# Designing a minibinder against an HpcH/HpaI aldolase domain

How can a small helical protein grip a surface that water already solvates well? The target, an HpcH/HpaI aldolase/citrate lyase domain-containing protein from Chloroflexota, presents a site built mostly of helices and loops, where lysines and aspartates lie among nonpolar side chains. Covering a polar group costs it some of its water, and the binder must repay that cost. All structures and binding effects here are computed rather than measured, and may be mistaken.

Target sequence: MPELRKNRAKQKLKNGETVIAVSCTDTDMIDFLGSTGSVDVIWIEMEHGEATWSQISDISRACDLWGMTSLVRVNNNDPWLVGRALDRGAQAVLVPHVNTKEEAERLVQGGKYTPEGNRGMFSSRQGLGVPNYITKANEEVMLLALIEDVVAVENLDEILTVDGVDCFMVVPGDLSQSMGPEYLGKPSHPDVEKTIENSMKKIASAGFATGSTAGDNNIERWVLAGGRMFLCSFQGYIQAGLKDLKRKATAAES

Starting binder, 66 residues: MVELGLEFRKEYFKAVKKDPEKSKELTREFIKVAAKAVGEDSSEEERERAIKRARELLEEVKEIAK

Modelled complex:
Amino acid sequence: MPELRKNRAKQKLKNGETVIAVSCTDTDMIDFLGSTGSVDVIWIEMEHGEATWSQISDISRACDLWGMTSLVRVNNNDPWLVGRALDRGAQAVLVPHVNTKEEAERLVQGGKYTPEGNRGMFSSRQGLGVPNYITKANEEVMLLALIEDVVAVENLDEILTVDGVDCFMVVPGDLSQSMGPEYLGKPSHPDVEKTIENSMKKIASAGFATGSTAGDNNIERWVLAGGRMFLCSFQGYIQAGLKDLKRKATAAES
Amino acid sequence: MVELGLEFRKEYFKAVKKDPEKSKELTREFIKVAAKAVGEDSSEEERERAIKRARELLEEVKEIAK
Repeated sequence: MPELRKNRAKQKLKNGETVIAVSCTDTDMIDFLGSTGSVDVIWIEMEHGEATWSQISDISRACDLWGMTSLVRVNNNDPWLVGRALDRGAQAVLVPHVNTKEEAERLVQGGKYTPEGNRGMFSSRQGLGVPNYITKANEEVMLLALIEDVVAVENLDEILTVDGVDCFMVVPGDLSQSMGPEYLGKPSHPDVEKTIENSMKKIASAGFATGSTAGDNNIERWVLAGGRMFLCSFQGYIQAGLKDLKRKATAAES
Repeated sequence: MVELGLEFRKEYFKAVKKDPEKSKELTREFIKVAAKAVGEDSSEEERERAIKRARELLEEVKEIAK
């Protein structure tokens, strides 16, 4: 009989280990990313990206092959969107703009079966052939909330009383805009970065997983602040490598 | 305090399977204590007391987790 697939990223976060996420919807590229052994999560962007509901099953199958966790960012904190993403095969769901305790509770209600929440019962890809899936699912589902507004930062102490959210990510894009017009388009502004760092310390100190977008310049700083869940660009590494290769060739022409 | 939070979370997931009610009580207190330990308004003495209490709560949850 099939066993329920483990959510390896969730297990890593429980153990305080670093989790690397990259955004991708191309299953051939997901095979390559999986083969590196360096990617833990495939981020399926449905809020700002082109990913469709019909793609989730295939992407989650490619993730399952490599032991990577499939994560969907839905465009709204709507319980039926959260449940639908999970039913289509995602192991993790991330909702944007969690500003209040009630909004964090709404995520749990949508993503967990009773008694923890009220996730609607229907056929789920991860549950196919799995005996007693309904009683096992909550252990392997990972729920993430974005802290991306100054109001959410102000409410963090209250938000962090909510049981059942696995990770609170603090990301700079919309956060910088919410801090005032002087910060618009300045996600690396020192005040924005300090707000992220302080928020991460609060979240991690309260015993929750946290993280942000990260790259070479800031990932060590975020780890020291307690961050463990990171959205990174694999395209940036390819671009840097090809630029350096061309630089070497050009330099040798002289 | 960040390291205490990470360790508490690891032990909590073991403890909650054995004694969910007591583990949730410890977590609620741990969250309040953590807020004091990292709060900008806390004095040095308040931070030290909060960190000491957080370590005590960590030991309690470890005992349940055994």

Each variant is compared with the parent sequence from which it is made, the best design at that point.

Variant 1. Binder Phe30, in helix 2, rests against target Ala206. What does Phe30Trp do? Result: Predicted affinity is much higher, and this becomes the parent sequence. Trp30 keeps the contact and adds a hydrogen bond to the backbone of target Ser205. The binder shifts, bringing its Tyr12 to target Asp163 and its Ile31 to target Asp157 and Thr161, while its Val2 and Phe13 lose contacts. The indole NH, a donor that phenylalanine lacks, probably contributes, though the shift may matter too.

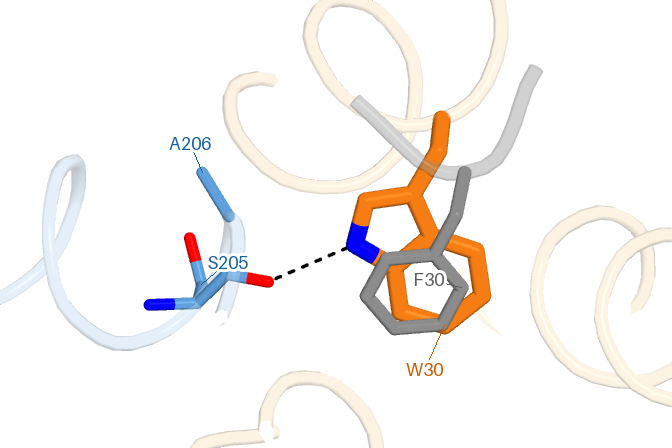
Phe30Trp beside target Ser205 and Ala206, with the old side chain gray, the new one orange and target residues blue. These views use one predicted model apiece and draw its polar contacts as dashes; the description keeps to bonds found in a majority of the models.

Variant 2. Binder Tyr12, in helix 1, touches target Asp163 and hydrogen bonds to it. How does a positive charge, Tyr12Lys, compare? Result: Predicted affinity is about the same, and the parent sequence stands. Lys12 forms a salt bridge with that aspartate, and the binder moves, gaining some contacts and losing others. One polar interaction seems to replace another of similar worth.

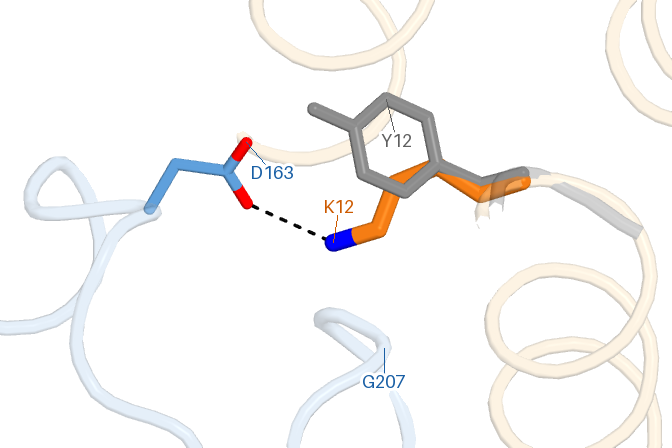
Tyr12Lys near target Asp163 and Gly207, with the old binder laid onto the new pose.

Variant 3. Binder Ile31, in helix 2, lies against target Asp157, Leu160 and Thr161. What follows from Ile31Met? Result: The substitution is strongly disfavored by the calculation and is dropped. Met31 still meets target Leu160 and Thr161 but exchanges Asp157 for Phe208, and in the shifted pose binder Tyr12 no longer lies against target Asp163. Methionine may pay for ordering a flexible chain without earning a strong polar interaction in return.

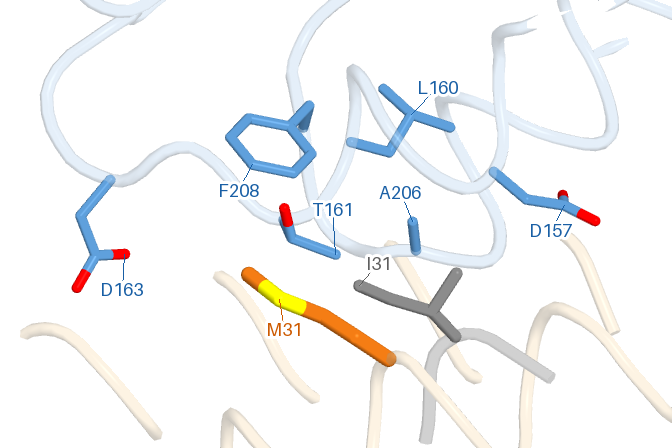
Ile31Met among target Asp157, Leu160, Thr161 and Phe208.

Variant 4. Binder Lys10, in helix 1, has no lasting contact with the target. What is the effect of Lys10Arg? Result: It is predicted to be tolerated, without advantage, so the parent sequence is kept. Arg10 only grazes target Lys14. With the same charge and so little contact, there is presumably little to distinguish the two residues.

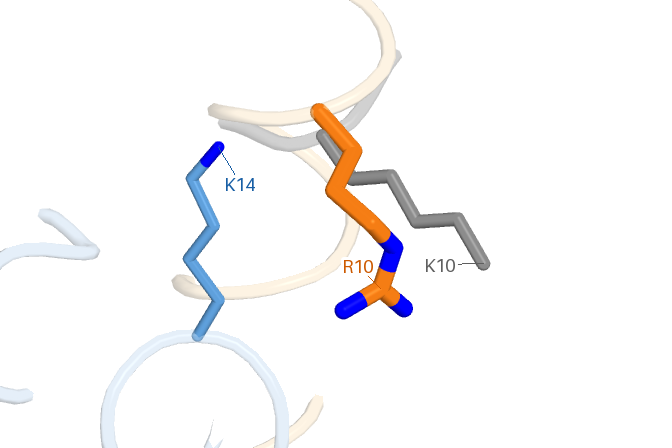
Lys10Arg near target Lys14.

Variant 5. Binder Lys10 still lacks a steady partner, and binder Ile31 meets target Asp157, Leu160 and Thr161. How does Lys10Arg/Ile31Arg fare? Result: The pair is predicted to stabilize the complex, and both substitutions are carried forward. Arg10 touches target Asn15. Arg31 forms a salt bridge with target Asp163, hydrogen bonds to the Thr161 backbone and lies along Thr161 and Phe208. As the pose shifts, binder Tyr12 releases that aspartate, while binder Val2 and Arg9 gain hydrogen bonds. Since Lys10Arg alone changes little, Arg31 is the likelier source of the gain, perhaps because it combines a nonpolar stem with a charged, hydrogen-donating tip.

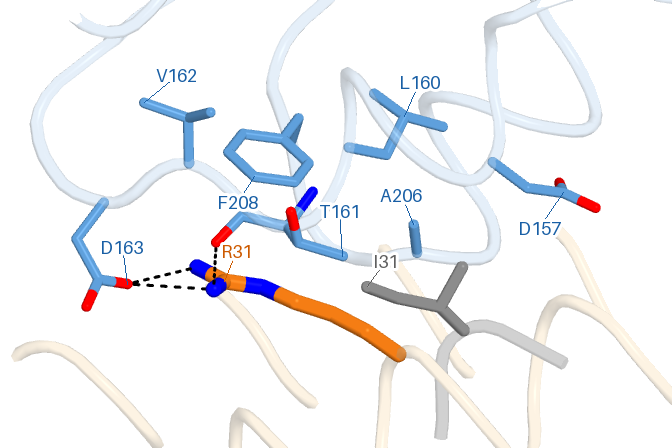
Ile31Arg among target Leu160, Thr161, Asp163 and Phe208.

Variant 6. In binder helix 1, Phe13 now leans on target Lys14, while Val16 has no stable target contact. What comes of Phe13Tyr/Val16Pro? Result: This variant is far less likely to bind, by the model, and is set aside. Tyr13 keeps the lysine contact and Pro16 finds no partner, but binder Arg31 loses its hydrogen bond to the backbone of target Thr161. Proline lacks the amide hydrogen that a helix needs, making it the natural suspect, although this pair cannot separate the two effects.

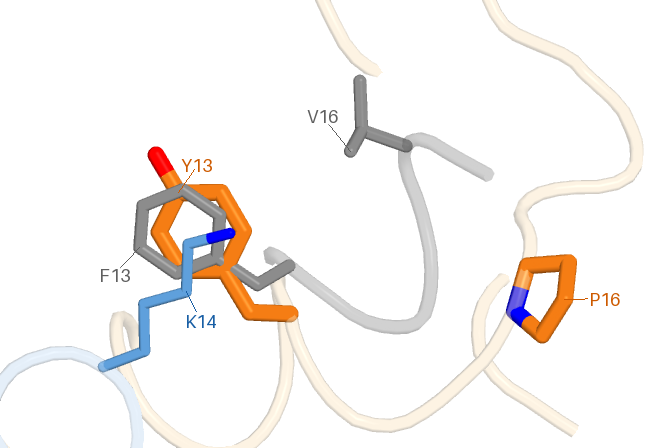
Phe13Tyr/Val16Pro with target Lys14.

Variant 7. Binder Gly5, in helix 1, just brushes target Ala204, Ser205 and Gly207. What happens when Gly5Tyr puts a ring there? Result: It is predicted to be severely damaging, and glycine stays. The binder can no longer be placed on the target with confidence, so no new contacts can be described. Most likely the helix passes too close to the target here to admit a bulky side chain.

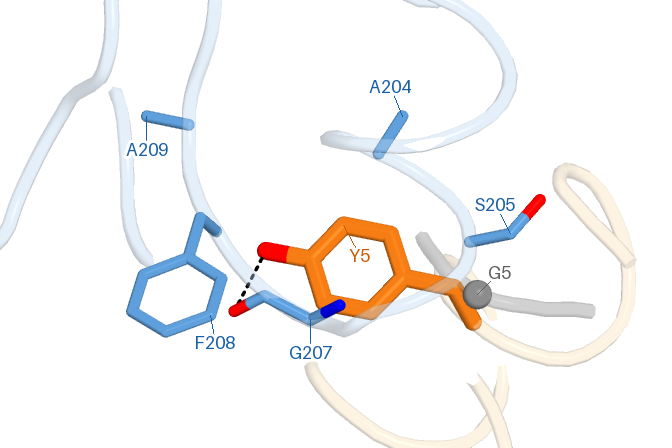
Gly5Tyr with target Ala204, Ser205 and Gly207.

Variant 8. Binder Thr27, in helix 2, makes no consistent contact with the target. What happens when Thr27Trp enlarges it? Result: The substitution is favored by the calculation and joins the parent sequence. Trp27 covers target Gly207 and Phe208 and hydrogen bonds to the Ala206 backbone. Binder Arg31 adds hydrogen bonds to the backbone of target Leu160 and Val162, and binder Leu6 reaches target Arg228. The indole appears to span a gap that threonine cannot, and may steady Arg31 one helical turn away.

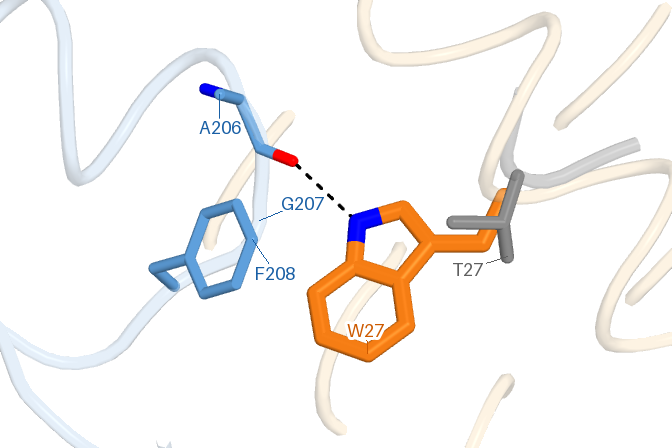
Thr27Trp beside target Ala206, Gly207 and Phe208.

Variant 9. Binder Phe13 rests on target Lys14. What does Phe13Tyr do by itself? Result: Predicted affinity hardly moves, and Phe13 is retained. Tyr13 makes the same contact, with no evident role for its hydroxyl. This strengthens the case against proline in variant 6, though the parent sequence has since changed.

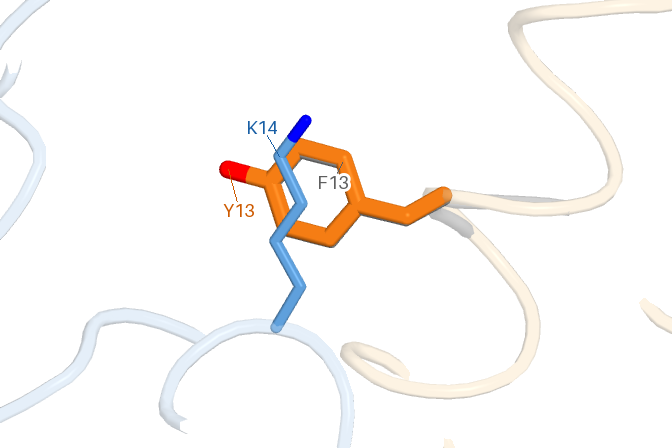
Phe13Tyr beside target Lys14.

Variant 10. Binder Ser42 sits in a loop, without a regular partner on the target. How does Ser42Thr affect the complex? Result: The calculation has no clear preference, so serine remains. Thr42 also makes no steady contact, and its extra methyl group probably lies too far from the target to matter.

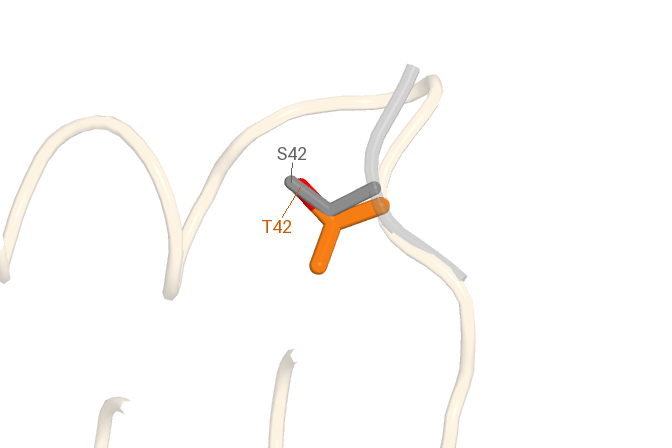
Ser42Thr, with no target residue near enough to be drawn.

Variant 11. Binder Arg10 touches target Asn15. What if Arg10Lys restores the original residue? Result: The variant is about as likely to bind, by the model, and the parent sequence keeps Arg10. Lys10 merely skims target Lys14 and Asn15. Arginine's closer contact thus seems to be worth little, which supports crediting Arg31 in variant 5.

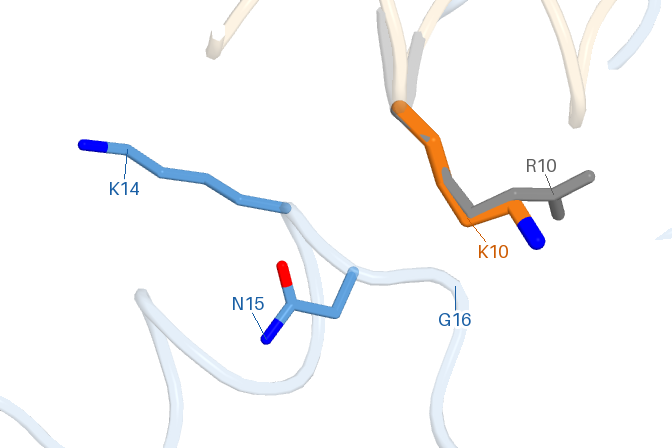
Arg10Lys near target Lys14, Asn15 and Gly16.

Variant 12. Binder Phe13 contacts target Lys14, whereas Gly39, in a binder loop, has no persistent target contact. Where does Phe13Tyr/Gly39Ala lead? Result: The pair is predicted to be tolerated but brings no gain, and neither substitution is adopted. Tyr13 stays on the lysine and Ala39 remains unengaged. The loop apparently has room for a methyl group.

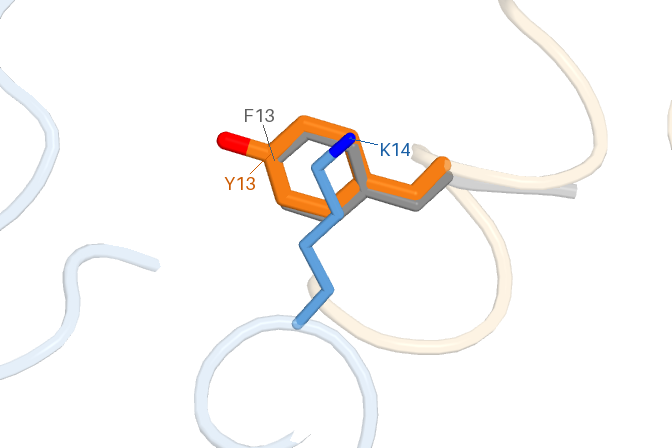
Phe13Tyr shown with target Lys14.

Variant 13. Binder Val2, in helix 1, touches target Lys201 and Ala225, and its backbone hydrogen bonds to target Ser205. Binder Phe13 lies on target Lys14. What should we expect of Val2Leu/Phe13Asp? Result: Predicted affinity is much lower, leaving the parent sequence in place. Leu2 touches target Lys201, Ala204, Ser205 and Ala225 but loses the hydrogen bond. Asp13 scarcely reaches the lysine and forms no salt bridge, and binder Met1, Leu6 and Arg9 lose or exchange contacts. Removing the ring or crowding the start of the helix could each be responsible.

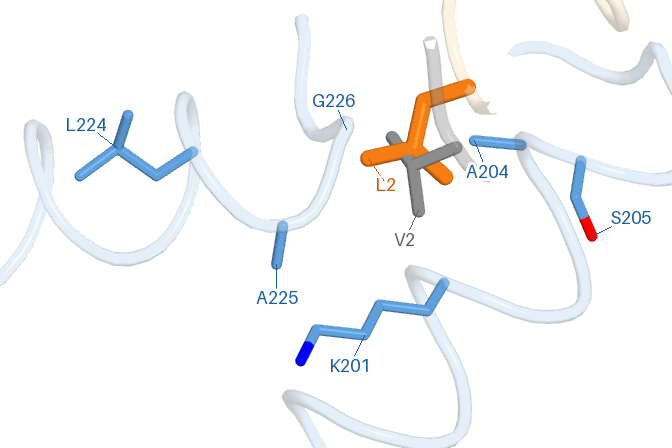
Val2Leu among target Lys201, Ala204, Ser205 and Ala225.

Variant 14. Binder Arg31 hydrogen bonds to the backbone of target Leu160, Thr161 and Val162, pairs with Asp163, and touches Ala206 and Phe208. How does Arg31Val compare? Result: It is predicted to destabilize the complex greatly and is not kept. Val31 contacts only target Asp157 and Leu160, and the binder shifts, losing contacts at its Val2 and Leu6. Valine's side chain supplies neither charge nor hydrogen bonds, which probably explains the loss.

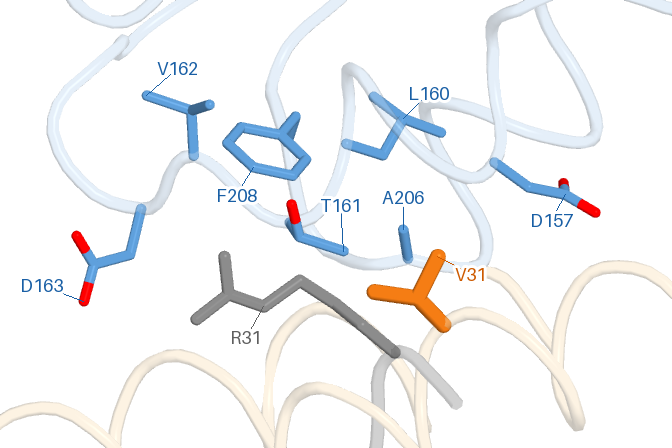
Arg31Val among target Asp157, Leu160, Thr161, Val162 and Asp163.

Variant 15. Binder Trp27 covers target Gly207 and Phe208 and bonds to the Ala206 backbone, while binder Arg31 engages target Leu160 through Asp163, Ala206 and Phe208. What does Trp27Gln/Arg31Phe achieve by exchanging the aromatic and polar roles? Result: The calculation heavily disfavors it, and the parent sequence stands. Gln27 touches target Asp163, and Phe31 meets target Thr161 and Phe208. The hydrogen bonds from both positions vanish, as do the salt bridges from binder Arg28 and Arg31 to target Asp163. Simple contact seems unable to replace this network, though the blame cannot be divided between the substitutions.

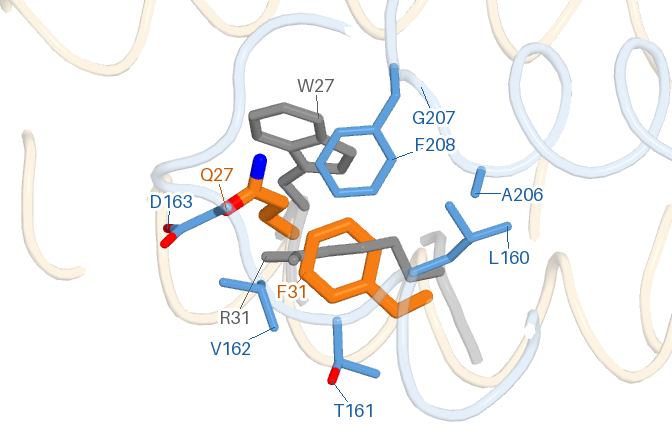
Trp27Gln/Arg31Phe with target Thr161, Asp163, Ala206, Gly207 and Phe208.

The best design overall is variant 8, which carries Lys10Arg/Thr27Trp/Phe30Trp/Ile31Arg. Its predicted affinity is far higher than that of the starting binder, and its interface is modelled with confidence.

Final sequence: MVELGLEFRREYFKAVKKDPEKSKELWREWRKVAAKAVGEDSSEEERERAIKRARELLEEVKEIAK

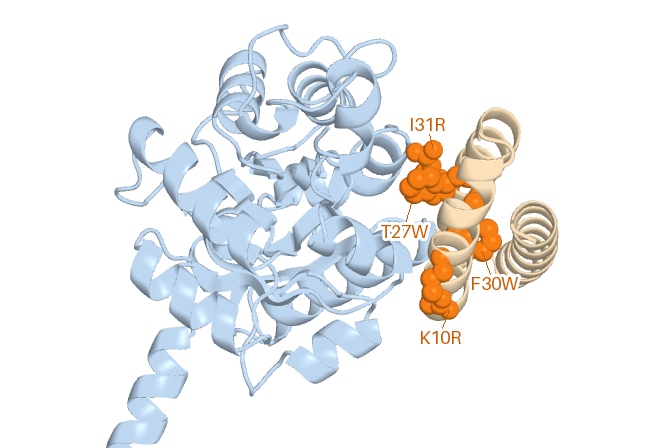
The whole final complex, with the target pale blue, the binder pale orange and side chains that differ from the start as orange spheres.

What, then, does this target want? The predictions favor side chains that donate hydrogen bonds to its backbone where helices give way to loops, places where carbonyl groups often lack partners, while also covering nearby nonpolar surface. On binder helix 2, that means tryptophans at positions 27 and 30, along target Ser205 to Phe208, and arginine at 31, which reaches target Leu160 to Val162 and shares target Asp163 with binder Arg28. On helix 1, Arg9 bonds to the backbone of target Leu13 and Gly207, although neither Arg9 nor Arg28 is tested by substitution.

Elsewhere on the binder, the predictions accept phenylalanine or tyrosine at 13, lysine or arginine at 10, and small loop changes at 39 and 42. They favor keeping glycine at 5 over a bulky ring, and avoiding nonpolar residues at 31. On the less certain evidence of paired substitutions, they also argue against proline at 16, glutamine at 27, and leucine at 2 combined with aspartate at 13.